The site on this DUF1018 domain-containing protein, from a Deltaproteobacteria bacterium, posed a problem of mixed chemistry. Aromatic and other nonpolar side chains, which favor burial, lay beside lysines, arginines and a glutamate, which need water or polar partners. A binder had to cover the first group while accommodating the second.

Target sequence: MEINNRQKKLIHVLTGALKMPDEDYRGLLRRWFDVDTCLKLNYGQAEVMIQRLRYIAEKTGKWKHSEGNKAKYDDLGDREGFASPRQLRKIEAMWCDVSYQPDQETKLRALNKFIYGFFHVSNIRFLEDWQARKIMRALQEMKEHPATRRRLAI

Starting 70-residue minibinder: NEEEEDEIEIAYFAMKFFLEEAAEELKDKELSPGEREELKKEYEELLKEFEEVKVLYEELKKRREERRKQ

Modelled complex:
């Protein structure tokens, strides 16, 4: 049996009440049911979706983002002496504020080149904690430099 | 001291990559004459600043090399 209009409406009401971002909603559909839209749920799957959303709403009153996504680099975990996933994400974000490169792939290649020039580390994943801190200091100085400010003010 | 050495190193590598990126952008044939002139002026200003930092960085490298030989 297909998903019906009652089930579609209820899913929307529950995700709305939870203030669930659309990205997280799609993540749940993919993770729980291997679909990219609620329209591809069958009746039984839709009932399971509704039951789980009701449970979350009853226990928390709002959606908790950590269950919907894995942040980049979290698969590395806590590695003694190495840069944390949070540090690596911060470096990438700061790099995007200062890089001239037009797209994500080109920006990441340029970032790896910058890191290699500094420490001869071939990939951001191999940075040690102290190296990551030094890179972040460098990126902050580049962002604050008069030349960067003039460029961005256009 | 170590913090001062870090500041010199950071300035050197940041300026070096900033100059390299600006040099690559100057190769873009789609820049307007006004944009190109502004970027060229900016590049020249950065280059002057870099030359000052480069002197400091070369002195830092020399001091580190001398320490290793002791």
């Amino acid at each position: 049996m297909e998903i019906n209009n009652r089930q579609k409406k209820l899913i929307h009401v529950l995700t709305g009440a939870l203030k669930m971002p659309d990205e997280d909603y799609r993540g749940l559909l993919r993770r729980w049911f291997d679909v990219d839209t609620c329209l591809k749920l069958n009746y039984g799957q839709a009932e399971v979706m509704i039951q789980r959303l009701r449970y979350i709403a009853e226990k928390t009153g709002k959606w908790k983002h950590s269950e919907g996504n894995k942040a980049k680099y979290d698969d590395l975990g806590d590695r003694e002496g190495f840069a944390s996933p949070r540090q690596l994400r911060k470096i990438e974000a700061m790099w995007c504020d200062v890089s001239y490169q037009p797209d994500q792939e080109t920006k990441l290649r340029a970032l790896n080149k910058f890191i290699y020039g500094f420490f001869h580390v071939s990939n951001i994943r191999f940075l040690e904690d102290w190296q990551a801190r030094k890179i972040m200091r460098a990126l902050q100085e580049m962002k604050e430099h008069p030349a960067t400010r003039r460029r961005l003010a256009i | 001291n170590e913090e001062e050495e870090d500041e010199i190193e950071i300035a050197y590598f940041a300026m070096k990559f900033f100059l390299e990126e600006a040099a690559e952008e100057l190769k873009d044939k789609e820049l307007s004459p006004g944009e190109r002139e502004e970027l060229k002026k900016e590049y020249e200003e950065l280059l002057k600043e870099f030359e000052e930092v480069k002197v400091l960085y070369e002195e830092l490298k020399k001091r580190r090399e001398e320490r290793r030989k002791q």

All structures and changes in binding came from computation, and none was measured.

In the starting model, the binder's first helix laid I10, F13, A14, F17 and F18 across the target around F114, F118, A138 and M142. Its second helix met the target's H145, A147 and R150. Each candidate was built on and compared with the template, the best design up to that point, and its changes were kept only if it replaced that template.

## Candidate 1

F13N seemed to diminish predicted affinity. The binder's F13, in the first helix, had rested against the target's G117 and F118, whereas the variant could not be placed reliably. A small polar amide was probably a poor substitute for a ring on that nonpolar surface.

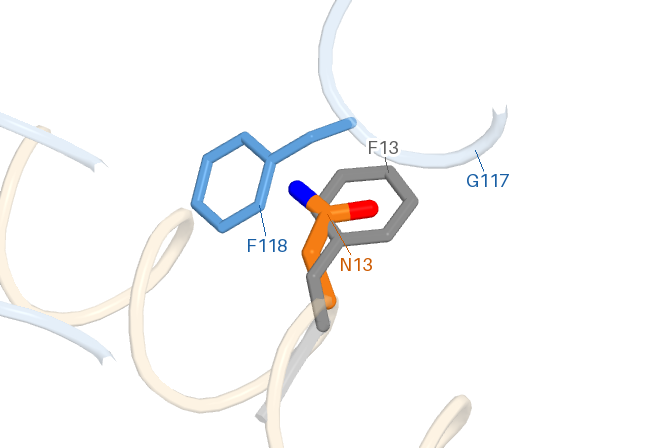
F13N beside target G117 and F118, with the old side chain in gray, the new one in orange and target residues in blue. In every panel, a dashed line is a polar contact in that particular model; a bond that most other predictions lack is treated as absent in the text.

## Candidate 2

The F13W variant probably bound less strongly, according to the prediction. Tryptophan kept an aromatic ring for the target's G117 and F118, yet the binding geometry was uncertain. Together with the asparagine result, this suggested that size and shape mattered as well as nonpolar character.

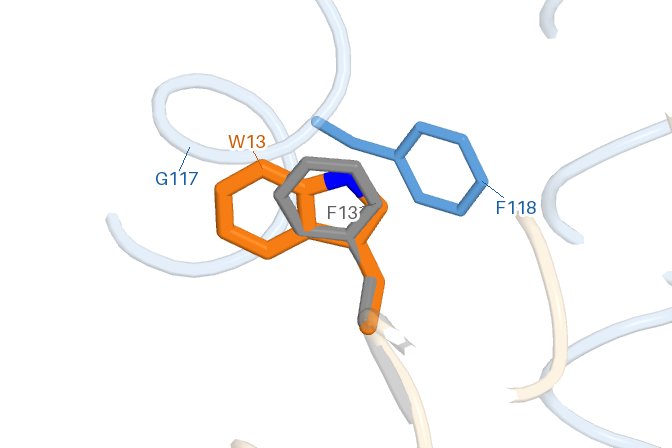
F13W near target G117 and F118.

## Candidate 3

Regarding the target, the F13Y/F18N variant was a worse predicted binder than the template. It added a hydroxyl to the ring facing the target's F118 and removed the ring lying on the target's M142. No dependable arrangement emerged, and either gain in polarity could have been responsible.

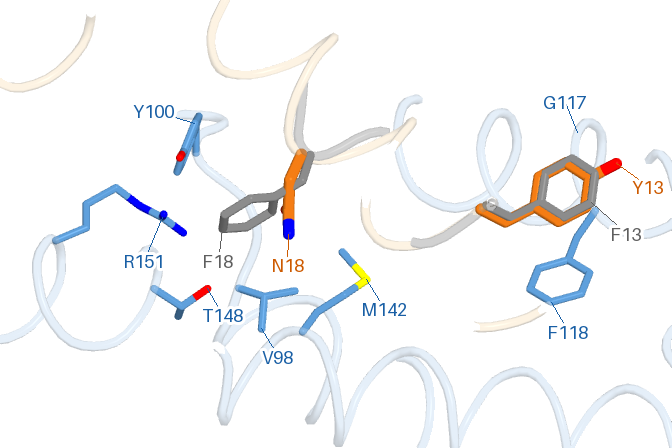
F13Y and F18N laid onto the earlier pose, near target G117, F118 and M142.

## Candidate 4

E42K, applied to this binder, yielded a looser modelled complex. The binder's E42, in the second helix, had touched the target's A147. The lysine's position was unresolved, but a positive charge may have been unwelcome near the target's R150 and R151.

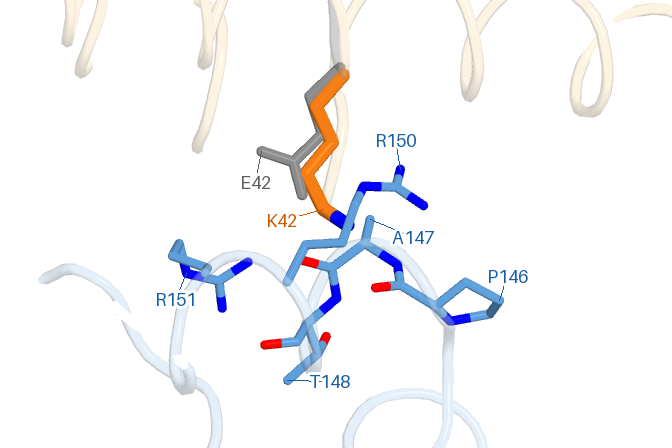
E42K laid onto the earlier pose, near target A147, R150 and R151.

## Candidate 5

E9L appeared to reduce computed affinity. The binder's E9, in the first helix, had leaned on the target's K134 and formed a salt bridge with it. Leucine could not supply that charge pairing, which may explain why the variant found no clear placement.

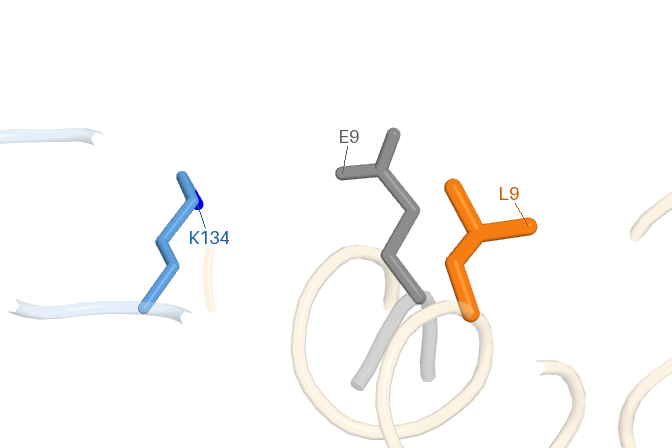
E9L beside target K134.

## Candidate 6

The E45R variant was predicted to bind more strongly, and it became the template. The binder's E45, in the second helix, had formed a salt bridge with the target's R150. Arginine lay against R150 instead, despite their like charges.

Elsewhere, binder E9, I10 and F13 gained contact with target F118, E141 and F114, respectively, while E9 stopped packing against target K134 and E42 left target A147. Arginines can stack, and the interface may have settled better overall, but the contacts did not clearly explain the gain.

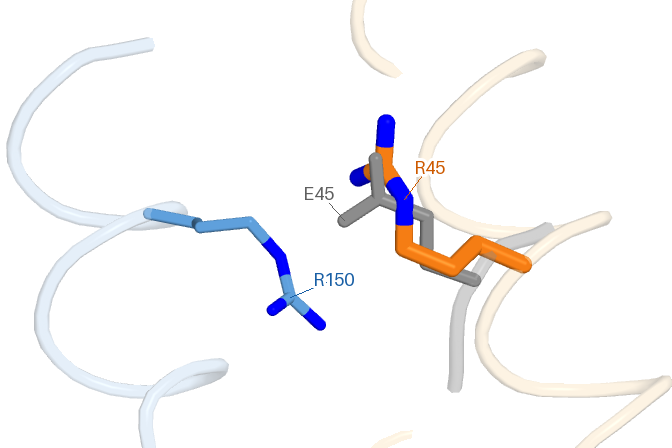
E45R beside target R150.

## Candidate 7

Toward the target, the E21D/E42N variant was a far worse predicted binder than the template. The binder's E21, in the first helix, had hydrogen-bonded to the target's Q101, while E42 now met the target's I154 and paired with R150. One acid was shortened and the other neutralized, and the resulting model was too uncertain to separate their effects.

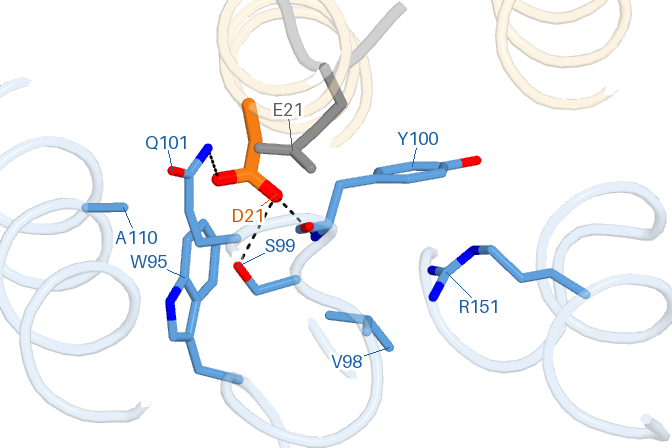
E21D near target S99, Y100 and Q101.

## Candidate 8

F17I with L46A, applied to this binder, yielded a much looser predicted complex, with no trustworthy geometry. The binder's F17 had contacted the target's W95, V98, S99 and M142, whereas L46 only grazed A147 and R150. Isoleucine, smaller and branched near the backbone, may have fitted poorly, though the alanine could also have weakened support between the binder's helices.

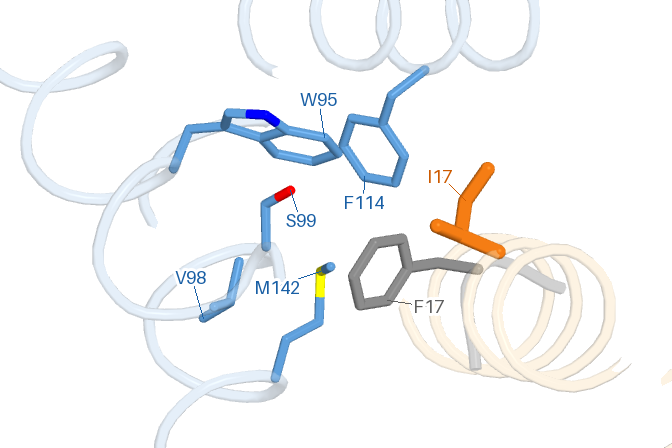
F17I laid onto the earlier pose, near target W95, V98, S99 and M142.

## Candidate 9

D6V with F13N seemed to diminish predicted affinity sharply. Valine removed the binder's salt bridges to the target's K134 and R137, and asparagine removed the ring covering the target's F114, G117 and F118. No convincing complex formed. F13N had already been unfavorable alone, but the valine's share was unknown.

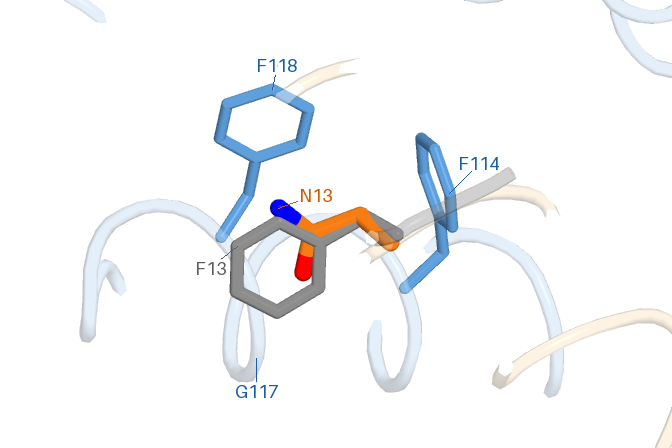
F13N laid onto the earlier pose, near target F114, G117 and F118.

## Candidate 10

The F17I/E21D variant probably bound far less strongly, by computation. It altered both the binder's ring against target W95 and M142 and its hydrogen bond to target Q101, leaving the orientation undetermined. Each change had appeared in an earlier unfavorable pair, but neither had been tested alone.

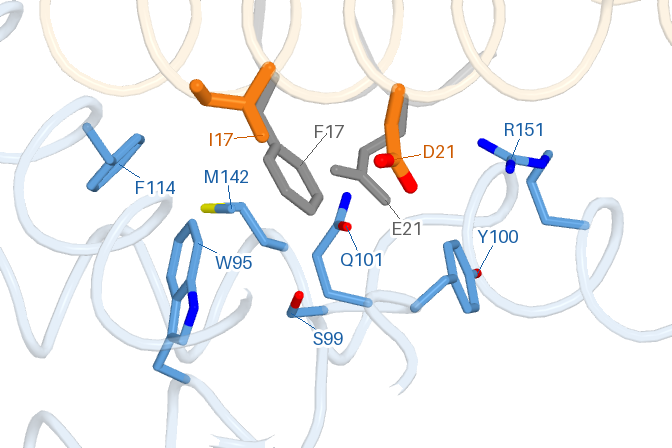
F17I and E21D laid onto the earlier pose, near target W95, Q101 and M142.

## Candidate 11

Regarding the target, the D6E/K29A/L39K/R45E variant was a much worse modelled binder than the template. The binder's D6 had paired with the target's K134 and R137. Its loop residue K29 had no stable partner, and L39 merely brushed the target's R151. Reversing the favorable E45R change plausibly contributed, but without a reliable placement the other changes could not be cleared.

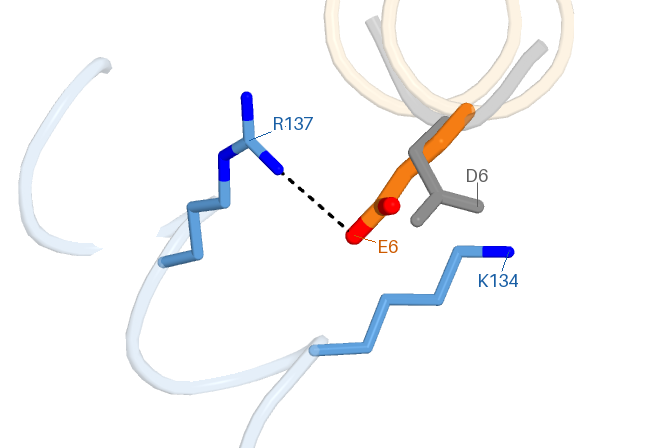
D6E near target K134 and R137.

## Candidate 12

E3I, E9I, E38A and E42P, applied together, yielded a far looser predicted complex. Binder E3, E9 and E42 had formed salt bridges with target R137, K134 and R150, respectively, while E38 only skimmed target I154. Stripping acids from opposite a basic surface, and putting proline into a helix, could each explain why no clear binding mode remained.

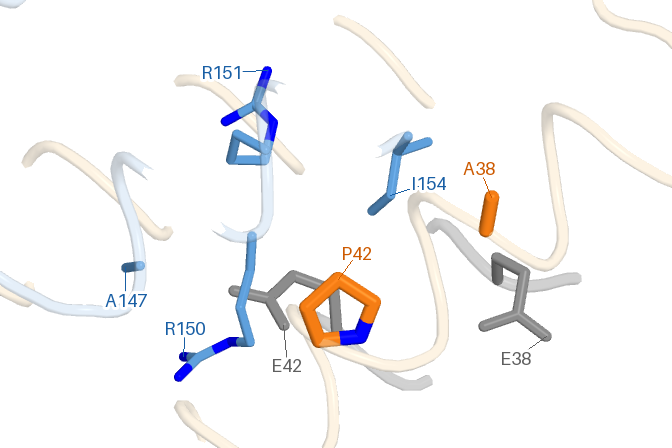
E42P and E38A laid onto the earlier pose, near target R150, R151 and I154.

## Candidate 13

E21D with E25R seemed to enhance predicted affinity, and both changes entered the template. Where the binder's E21 had only hydrogen-bonded to the target's Q101, D21 nestled against W95, S99, Y100 and F114 and hydrogen-bonded to S99, Q101 and the Y100 backbone. One turn along the helix, position 25 gave up a salt bridge with the target's R151. Its arginine lay along the target's Y100, Q101 and P102 and also bonded to the Y100 backbone.

Binder F18 and A22 gained contact with target Y100, and A14 with target A138, although the binder's E3 lost its salt bridge and F13 and F17 shed some packing. The pair appeared to grip this target loop, with the short acid tucked in and the long arginine alongside. Since E21D had fared badly with other partners, its value probably depended on context.

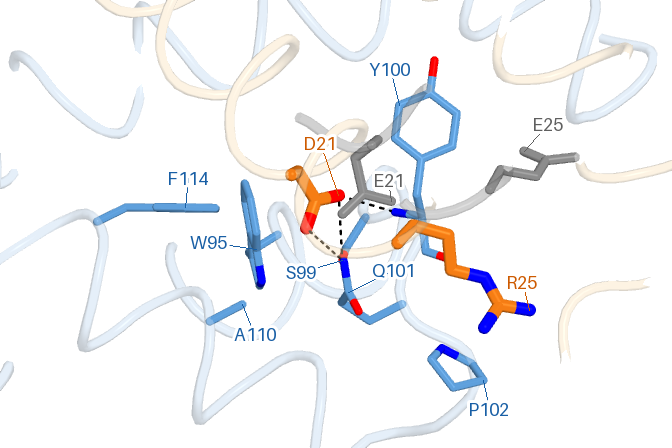
E21D and E25R near target W95, S99, Y100, Q101 and P102.

## Candidate 14

The I10L/F18N variant was expected to bind far less strongly. Leucine at binder position 10 kept the target's R137 and A138 but lost K134. The binder's F18 had spanned the target's Y100, M142, H145 and A147, whereas asparagine reached only M142. Losing that broad ring contact was the likelier cause, though it was not isolated.

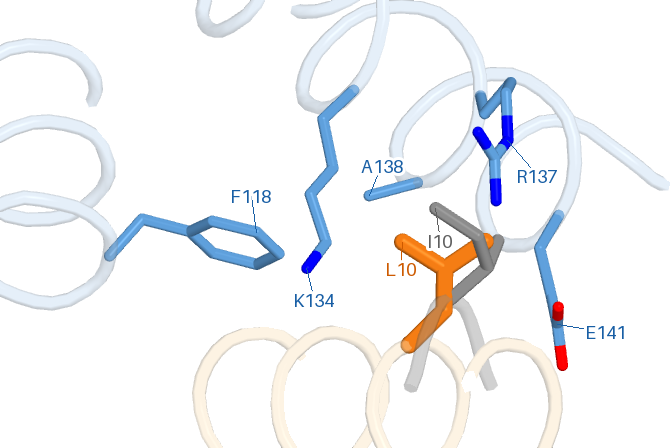
I10L near target K134, R137 and A138.

## Candidate 15

Against this target, the I10L/A11K/M15H/F17L variant was a better predicted binder than the template, and replaced it. The binder's A11 had scarcely reached the target's E141, but K11 formed a salt bridge with it. L17 retained the target's F114, F118 and M142 while giving up W95 and A138. L10 again lost target K134, and H15, like the methionine before it, only grazed target H145.

Binder F13 gained the target's I135 and A138, while E9 lost its salt bridge and F18 left target A147. The new charge pair and the repacking were both plausible contributors. The presence of I10L here pointed further toward F18N as the previous candidate's problem.

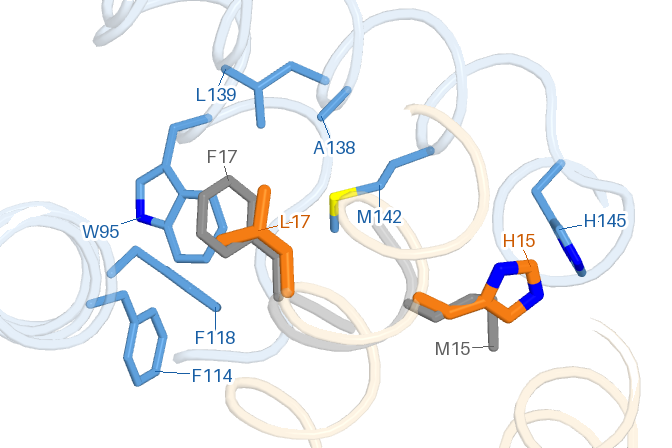
F17L and M15H near target F114, F118, M142 and H145.

## Candidate 16

A22F, K27F, E42D and E49R, applied to this binder, yielded a looser computed complex. Binder F22 touched target Y100, as alanine had. F27 removed a like-charge approach to target K113 but found no steady partner. D42 kept its hydrogen bond to target Y100 but lost the salt bridge with R151, and R49 traded a hydrogen bond to target H145 for packing there and a salt bridge with E141.

The binder also shifted, with its E7 replacing D6 opposite target R137 and its F13 leaving target F119 and K134. The new contacts apparently did not repay these losses.

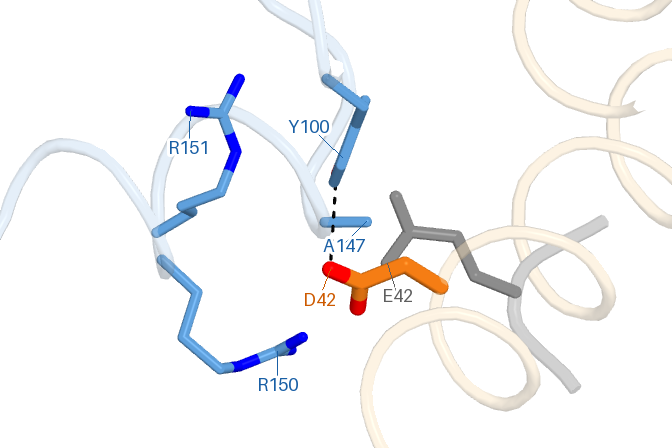
E42D near target Y100, A147 and R151.

## Candidate 17

D6G, F13L, A14G and R25E together seemed to cut predicted affinity severely. The binder lost its acid facing target R137, its ring among target F118, F119, K134, I135 and A138, its methyl against target A138 and E141, and its arginine on the Y100 loop. Glycines also tend to destabilize helices. The model gave no credible arrangement, so no single cause could be assigned.

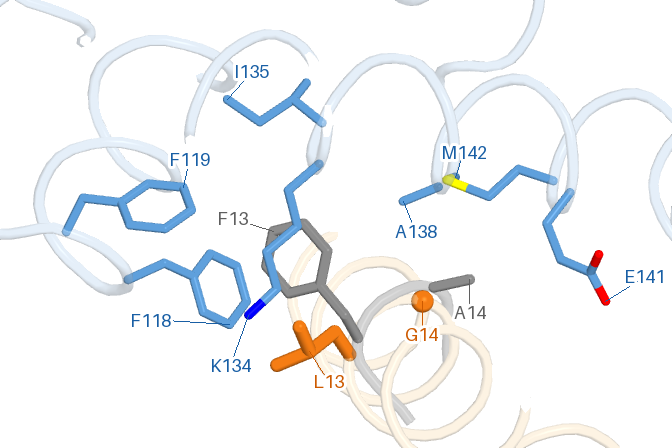
F13L and A14G laid onto the earlier pose, near target F118, F119, I135 and A138.

## Candidate 18

The D6E variant probably bound about as strongly as the template in the prediction, and the change was not kept. The binder's D6 had formed a salt bridge with the target's R137, which the longer glutamate hardly reached. That particular pairing therefore seemed dispensable, at least with an acid still nearby.

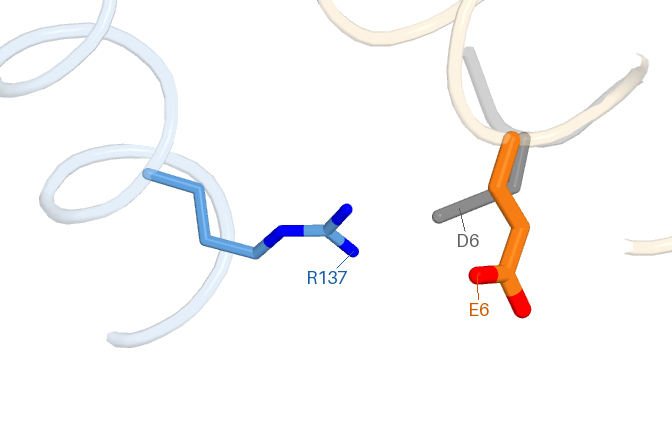
D6E beside target R137.

## What the predictions favored

The best design was candidate 15, carrying I10L, A11K, M15H, F17L, E21D, E25R and E45R. Its modelled interface was confident, and it was predicted to bind far better than the start.

Final sequence: NEEEEDEIELKYFAHKLFLEDAAERLKDKELSPGEREELKKEYERLLKEFEEVKVLYEELKKRREERRKQ

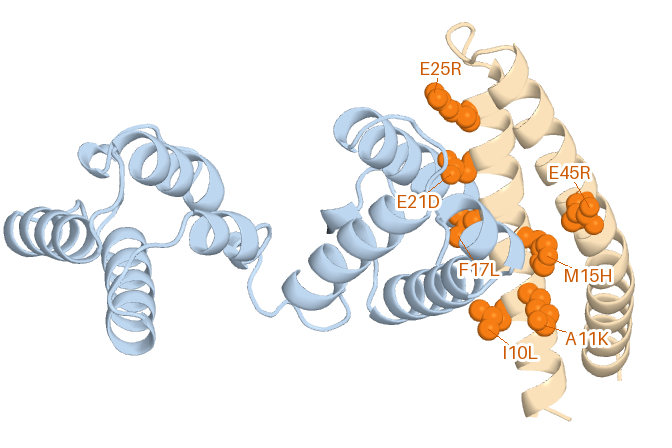
The whole final complex, with the target in pale blue, the binder in pale orange and side chains that differ from the start as orange spheres.

The predictions favored a nonpolar face on the binder's first helix: phenylalanine at 13 against target F118, F119 and I135, phenylalanine at 18 between target Y100, M142 and H145, and alanine at 14 against target A138. Leucines at 10 and 17 suited this face in combination with other changes.

Polar residues were favored around it. Binder D21 and R25 jointly held the target's S99 to P102 loop, K11 paired with target E141, and E42 linked target Y100 and R151. Arginine at binder position 45 was preferred to glutamate despite facing target R150, and either acid served at position 6.

The clearest things to avoid were asparagine or tryptophan at binder position 13 and, on the starting design, leucine at 9 or lysine at 42. Asparagine at 18, isoleucine at 17, and glycine or proline in the helices were also disfavored, though only in company with other changes.